# Designing a minibinder against a bacterial acyl-CoA hydrolase

The site on this bacterial acyl-CoA hydrolase poses a mixed chemical problem. Greasy side chains lie across its strands, next to exposed backbone groups and loops rich in charged residues. A binder has to cover the nonpolar surface while compensating any polar groups that it pulls away from water.

Target sequence: MTDTHVKTPFSSDTEPSGDLCIRTLAMPADTNANGDIFGGWLLSQMDVGGGVFASKVAKSRTVTVAIEAMNFRKAVYVGDLVSVYANLVRVGRTSLTVHLEAWALRRREADPFLVTDGNFTYVSIDDHGRPQSITPTDTPIAT

Starting minibinder, 68 residues: SEDRNKNIRFKLPPYDEDSEDGDKPLDLEKLRKRKEKMAELFDAIVSDEEGPEQEVEVDFDKLEAEEQ

Here is the predicted structure of the unmutated complex.
Amino acid sequence: MTDTHVKTPFSSDTEPSGDLCIRTLAMPADTNANGDIFGGWLLSQMDVGGGVFASKVAKSRTVTVAIEAMNFRKAVYVGDLVSVYANLVRVGRTSLTVHLEAWALRRREADPFLVTDGNFTYVSIDDHGRPQSITPTDTPIAT
Amino acid sequence: SEDRNKNIRFKLPPYDEDSEDGDKPLDLEKLRKRKEKMAELFDAIVSDEEGPEQEVEVDFDKLEAEEQ
């Protein structure tokens, strides 16, 4: 959404939206010099989870070509259980866009909280790296 | 505990599947390097938690050209 006043269609402060793609425990090896979990690590978790989702939708190998509208809301610490959820936003000719939400469940807390969300665009590719047409899918487009 | 409740928005260039080059083989190594650079930028932005909420646009074509 280019209108900055409009919320993303799937972001919620209270509960995850979409299909669970990956669940990962944040580990000490994933921290920066301050002991905070790397933003790049979180990006990688979202990209991998979204890639699995995208490959199932496209029924093909996919590759990430764009990441849009990332919102960093809260830090991730060692021991947080990070869950990535996906919603299908758009399926085009050779590409598709997935809305990804990363949620954390912190030790001693009952409810998970939204850490980051963003839109990732994947392209279906053949064995030679060429974009190829995506077969129509029965995966619902999130509204 | 006081988590950093900042909304840091990071906007990257969109993909245009209908561009003139939309059917050419993707340069997978270039895309991999772009993701690595993006992760570095995310680390820098997240580490600077005192910054204001903003949209950050990154021109990867310009950055990649300067590295050549």

All structures and outcomes here were predicted computationally, and none was checked by experiment. Each mutant was built on the running best, and every change refers to a binder residue.

1. Leu31Tyr put a larger, aromatic side chain on the binder's helix, where leucine had rested against target Val63 and Val65. The mutant was predicted to bind about as well as the running best and was set aside. Tyrosine kept only the Val65 contact, so its extra bulk apparently added nothing useful.

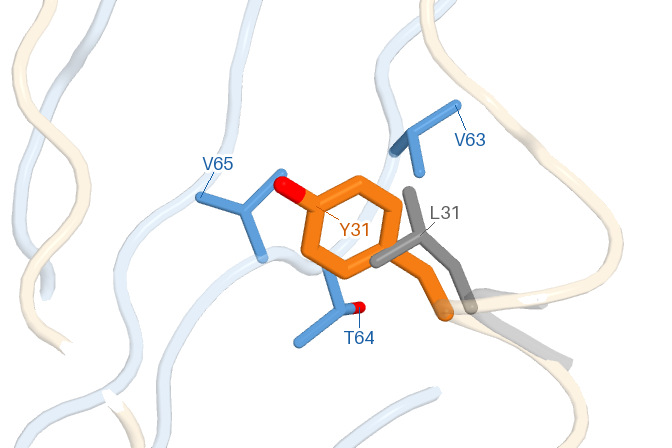
Leu31Tyr beside target Val63, Thr64 and Val65, with the old side chain gray, the new one orange and target residues blue. Dashes in these pictures mark polar contacts in a single prediction; only those that persist from model to model count as bonds in the text.

2. Phe10Val shrank a strand residue whose backbone hydrogen-bonded to target Ala69. The modelled complex showed essentially unchanged binding, and Phe10 stayed. Valine paired with the backbone of target Ala69 and Met70 and leaned on Phe72, suggesting that strand pairing here did not need an aromatic ring.

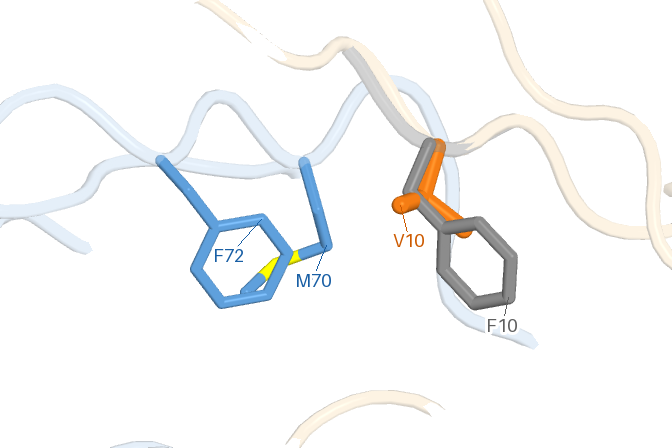
Phe10Val with target Met70 and Phe72.

3. Phe10Val+Leu28Val+Asp43His added helix changes to that swap. Leu28 had covered target Val63 and Ile125, while Asp43 had touched target Phe38 and hydrogen-bonded to the Gly39 and Gly40 backbone. Predicted binding was about the same, and nothing was kept. Val10 paired as before, Val28 lost steady contact and His43 only grazed target Gly39, so the lost contacts were perhaps dispensable or offset by the strand.

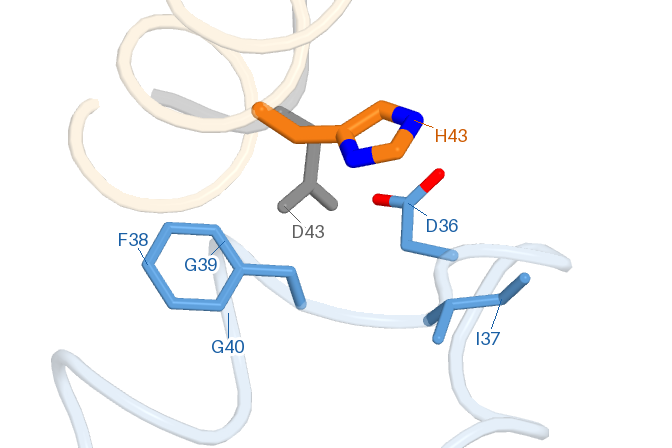
Asp43His beside the target stretch from Asp36 to Gly40.

4. Arg9Ser+Met38Arg+Asp43Tyr replaced an arginine that brushed target Met70, a methionine lying on target Leu43 and Ile67, and the glycine-binding aspartate. This mutant was expected to bind far less avidly than the running best and was dropped. It could not be placed reliably on the target. A charge on a greasy patch or a bulky ring against the backbone could have been responsible, but neither was tested alone.

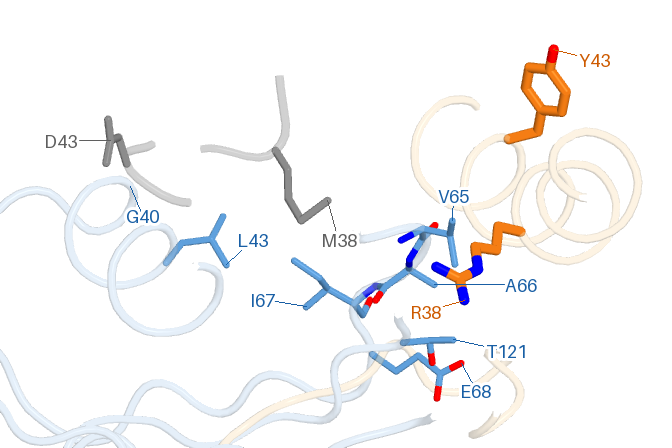
Asp43Tyr and Met38Arg laid onto the earlier design's pose, near target Gly40, Leu43 and Ile67.

5. Asn7Ile+Glu17Tyr+Leu28Ile altered an asparagine that skimmed target Phe72, a glutamate hydrogen-bonded to target Arg93, Thr94 and Ser95, and the leucine on target Val63 and Ile125. The complex showed no real shift in computed binding, so the running best stood. Tyr17 gave up most of those bonds but reached target Val65 and Val123, while Ile28 made only glancing contact. Binder Asp18 gained a salt bridge to target Arg90, and gains may have balanced losses.

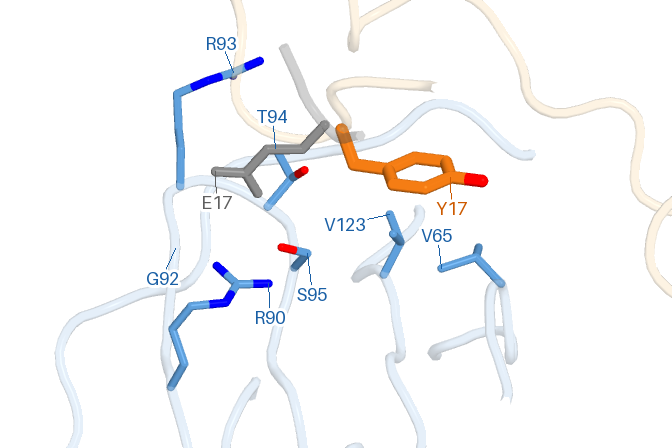
Glu17Tyr among target Val65, Arg93, Thr94, Ser95 and Val123.

6. Tyr15Met+Gly22Leu+Asp23Met changed the binder's long loop. Tyr15 had lain across target Val65, Ser95 and Val123, Gly22 had grazed target Pro131, and Asp23 had formed a salt bridge with target Arg93. Predicted binding was sharply reduced, and the mutant was discarded. No dependable bound arrangement emerged. Losing the ring's packing or the glycine's flexibility was a plausible cause, though the changes could not be separated.

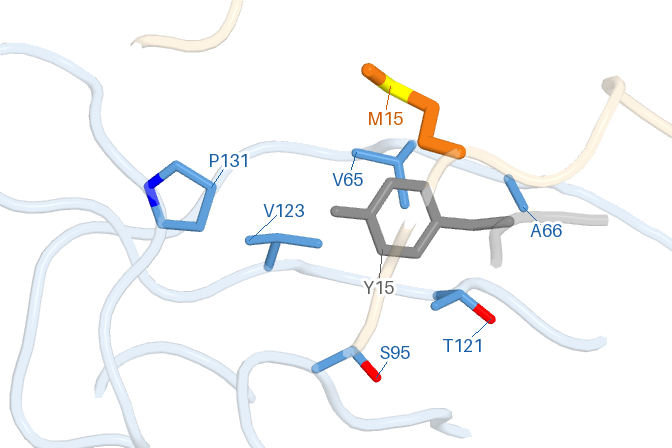
Tyr15Met with target Val65, Ser95, Val123 and Pro131.

7. Glu2Asp+Ala39Ile+Ser47Asn changed lightly engaged positions. Glu2 had no steady partner, Ala39 just reached target Gly40 and Leu43, and Ser47 brushed target Asn32. The mutant was predicted to bind more avidly and became the running best. Asp2 formed salt bridges with target Lys74 and Arg106, Ile39 settled onto target Gly40 and Leu43, and Asn47 stayed peripheral. Binder Arg4 also engaged target Asp36, Phe72 and Lys74. An anchored N-terminus, fuller helix packing or both could have supplied the gain.

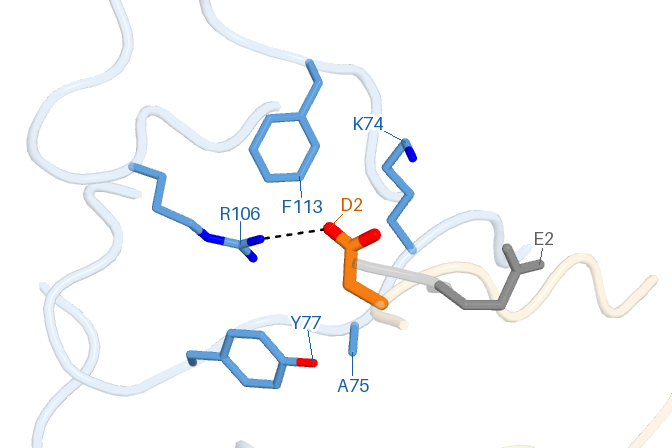
Glu2Asp near target Lys74, Tyr77 and Arg106, with the old binder laid onto the new pose.

8. Asn7Thr+Leu12Asn+Asp43Glu replaced residues that respectively skimmed target Met70 and Asn71, rested on Ala66, and bonded to Gly39 and Gly40. The modelled complex showed much the same binding, and the changes were left behind. Thr7 hydrogen-bonded to target Asn71 and Asn12 to the target Ile67 backbone, while Glu43 kept the glycine bonds. The new bonds may only have repaid the cost of displacing water.

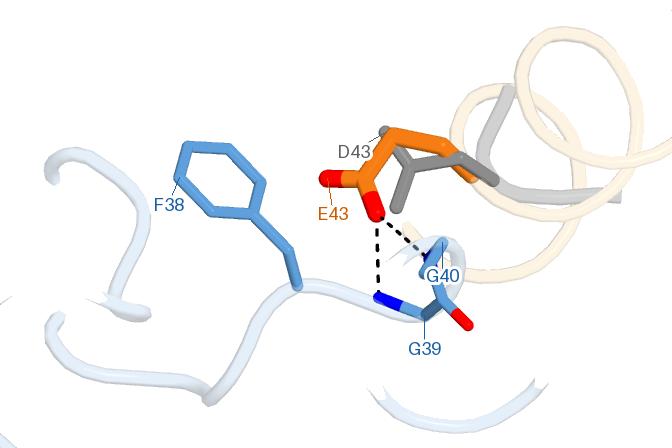
Asp43Glu with target Phe38, Gly39 and Gly40.

9. Glu17Arg+Asp18Leu+Asp23His removed the acids around target Arg93, where Glu17 had gripped the backbone and both aspartates had formed salt bridges. Computed binding was practically unaltered, and the acids stayed. Arg17 and Leu18 found no steady partners, while His23 made a backbone hydrogen bond with target Arg130. The Arg93 salt bridges were probably worth little, as is common for charges exposed to water.

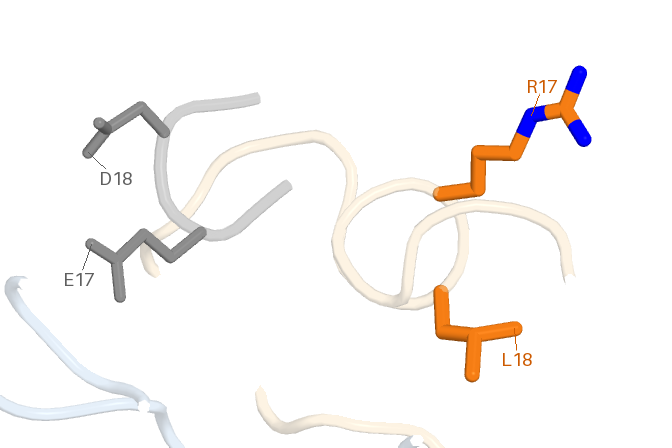
Glu17Arg and Asp18Leu, with the old binder laid onto the new pose and no target residue near enough to draw.

10. Asp2Glu+Asn47Ser+Glu53Asn reversed the changes beside target Lys74 and Arg106 and near target Phe38 and Gly39, and replaced the unengaged Glu53. The mutant was expected to bind much as the running best did and was not adopted. Glu2 lost the salt bridges, and neither Ser47 nor Asn53 held a contact. This hinted that the retained Ile39 mattered in mutant 7, although it was never tested alone.

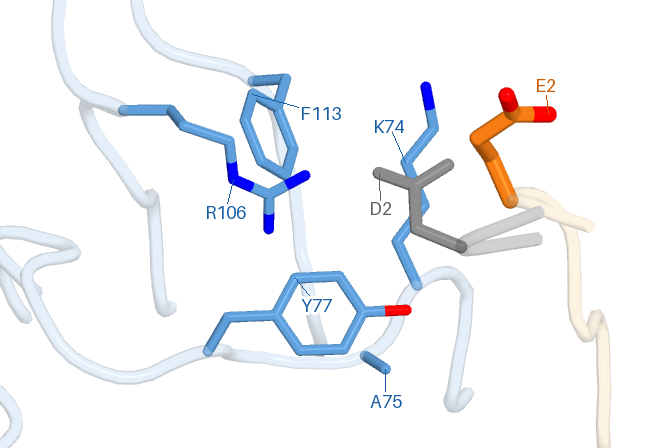
Asp2Glu with target Lys74, Ala75, Tyr77 and Arg106.

11. Phe10Asp+Tyr15Phe+Leu28Glu changed a ring lightly touching target Ile67 and Met70, the tyrosine on target Val65, Ser95 and Val123, and the leucine on target Val63 and Ile125. The complex showed impaired predicted binding, and the mutant was dropped. Asp10 sat near target Glu68, Phe15 lost target Ser95, and Glu28 traded its packing for a salt bridge with target Arg61. Acids probably suited this nonpolar surface poorly, though the missing hydroxyl could also have mattered.

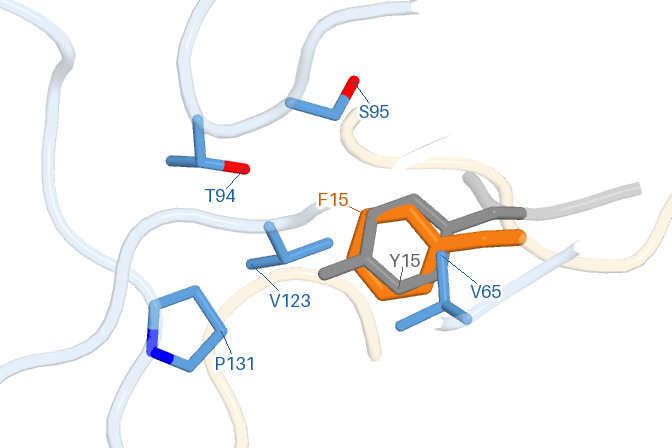
Tyr15Phe with target Val65, Thr94, Ser95 and Val123.

12. Asp3Gln+Arg4Tyr+Lys6Trp rebuilt the N-terminal segment. Asp3 had paired with target Lys74, Arg4 with target Asp36 and the Arg73 backbone, and Lys6 with the backbone of target Phe72. Modelled binding was reduced, so the running best remained. Gln3 lost contact, Tyr4 held only target Ala75, and Trp6 scarcely reached the surface. Binder Asp2 and Asn5 lost backbone bonds too, suggesting that the whole segment had loosened.

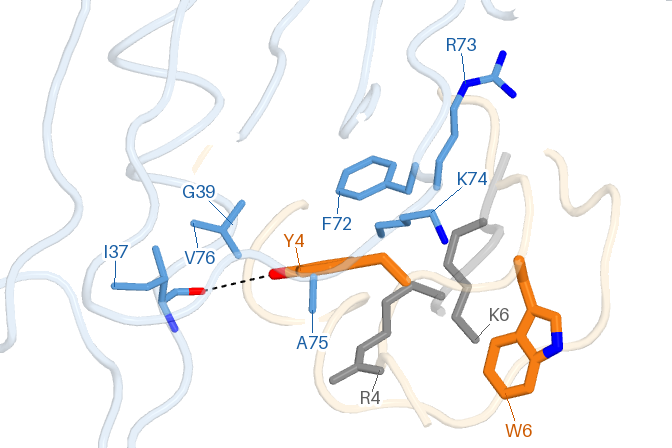
Arg4Tyr and Lys6Trp near target Phe72, Arg73, Lys74 and Ala75.

13. Glu17Asp shortened the acid that hydrogen-bonded to target Arg93, Thr94 and Ser95. The mutant was predicted to bind more avidly and became the running best. Asp17 kept that network and added a salt bridge to target Arg90. Binder Tyr15 gained a hydrogen bond to target Thr94, while binder Asp18 released target Arg93. Since tyrosine and arginine had been tolerated here alongside other changes, glutamate had perhaps contributed little, whereas the shorter, less flexible acid fitted better.

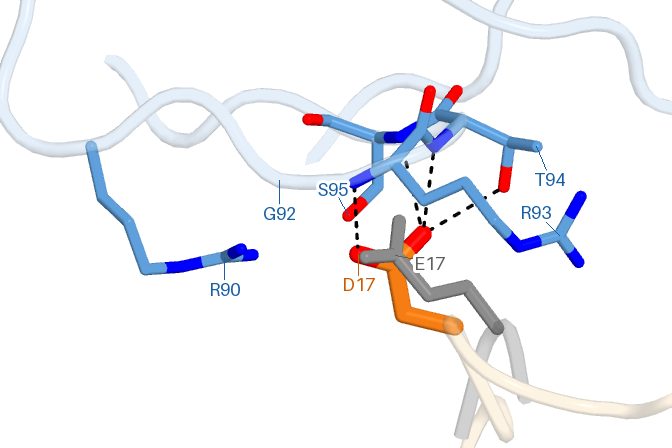
Glu17Asp with target Arg90, Gly92, Arg93, Thr94 and Ser95.

14. Leu26Ile moved the branch point of a loop residue nestled against target Val123 and Pro131 and backbone-bonded to Gly129. The computed complex showed impaired binding, and Leu26 stayed. Isoleucine kept the same partners, but binder Arg9, Leu31 and Lys35 lost their packing against target Ala69, Val65 and Thr64, respectively. Branching nearer the backbone may have shifted how the binder sat.

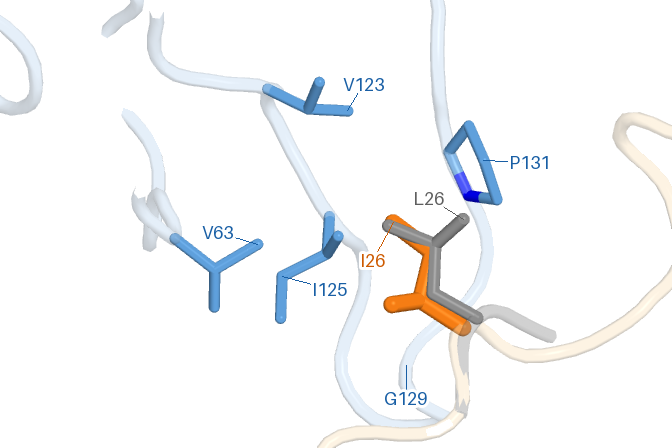
Leu26Ile with target Val123, Ile125, Gly129 and Pro131.

15. Glu49Lys reversed a negative charge lying close to target Asp36. Predicted binding was essentially unaltered, and the change was not kept. Lysine only brushed target Asn34 and Asp36, so the original repulsion was probably weak.

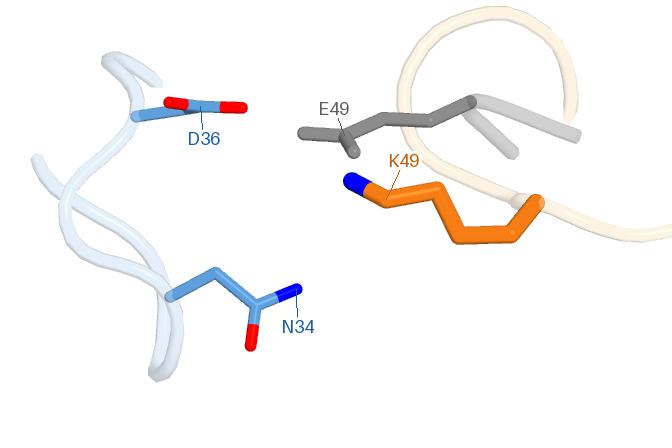
Glu49Lys with target Asn34 and Asp36.

16. Ser19Tyr+Pro25Tyr+Lys35Ser replaced a serine whose backbone bonded to target Arg93, a proline against target Arg130, and a lysine that touched target Thr64 and formed a salt bridge with Asp47. The mutant was expected to bind far less avidly and was discarded. Tyr19 lost the hydrogen bond and Ser35 the salt bridge, while Tyr25 still met target Arg130. Those losses, or a loop no longer stiffened by proline, could have explained the drop.

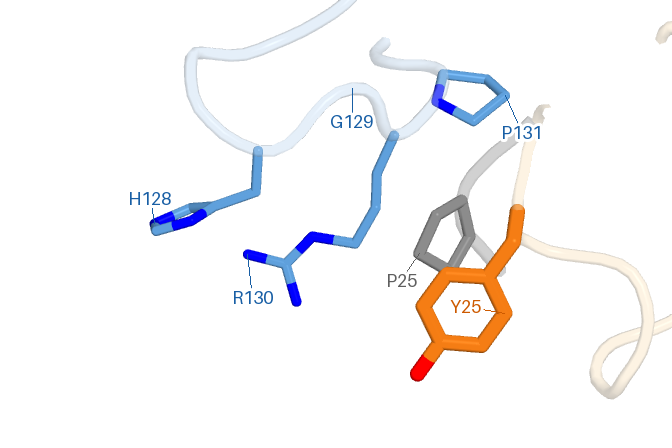
Pro25Tyr beside target His128, Gly129, Arg130 and Pro131.

17. Asn7Ile+Ile8Val+Asp43Ser changed the asparagine skimming target Met70 and Asn71, an isoleucine backbone-paired with target Met70, and the aspartate at target Phe38, Gly39 and Gly40. The complex showed improved predicted binding, and the mutant became the running best. Ile7 and Val8 made the same contacts as their predecessors. Ser43 kept the glycine bonds, and binder Asn47 now hydrogen-bonded to the backbone of target Ile37 and Gly39. The smaller serine may have let the helix settle closer, although the strand changes could also have contributed.

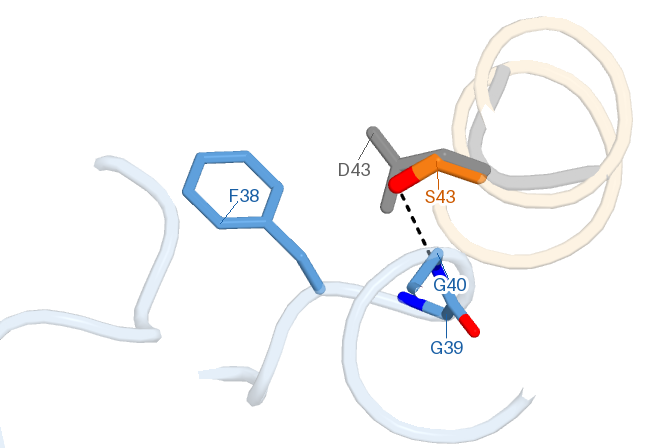
Asp43Ser with target Phe38, Gly39 and Gly40.

The best design overall was mutant 17, which carried Glu2Asp+Asn7Ile+Ile8Val+Glu17Asp+Ala39Ile+Asp43Ser+Ser47Asn and was predicted to bind far better than the starting design.

Final sequence: SDDRNKIVRFKLPPYDDDSEDGDKPLDLEKLRKRKEKMIELFSAIVNDEEGPEQEVEVDFDKLEAEEQ

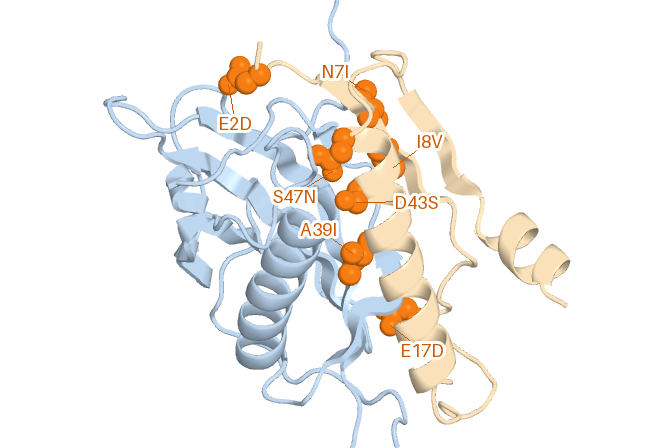
The whole final complex, with the target pale blue, the binder pale orange and side chains that differ from the start as orange spheres.

The predictions favored a binder with a nonpolar center. Its Tyr15, Leu26, Leu28 and Leu31 covered the target's Val63, Val65, Val123 and Ile125, while its Met38, Ile39, Phe42 and Val46 covered the target's Leu43, Ile67 and Phe72. Around that center, they favored short polar side chains that could reach the target backbone: aspartate at binder position 17, the only gain traced to a single change, and less certainly serine at 43 with asparagine at 47. The preferred designs also kept a charged N-terminal segment leading into a strand paired along target Met70 to Arg73, and a lysine at 35 facing target Asp47.

The predictions disfavored isoleucine at binder position 26. With less certainty, because the changes came in groups, they also argued against charges at 10, 28 or 38, aromatic rings at 4, 6 or 43, and giving up binder Tyr15, Pro25 or Lys35. Extra hydrogen bonds or a reversed charge at the rim did not ensure a predicted gain, and a close fit seemed to matter more.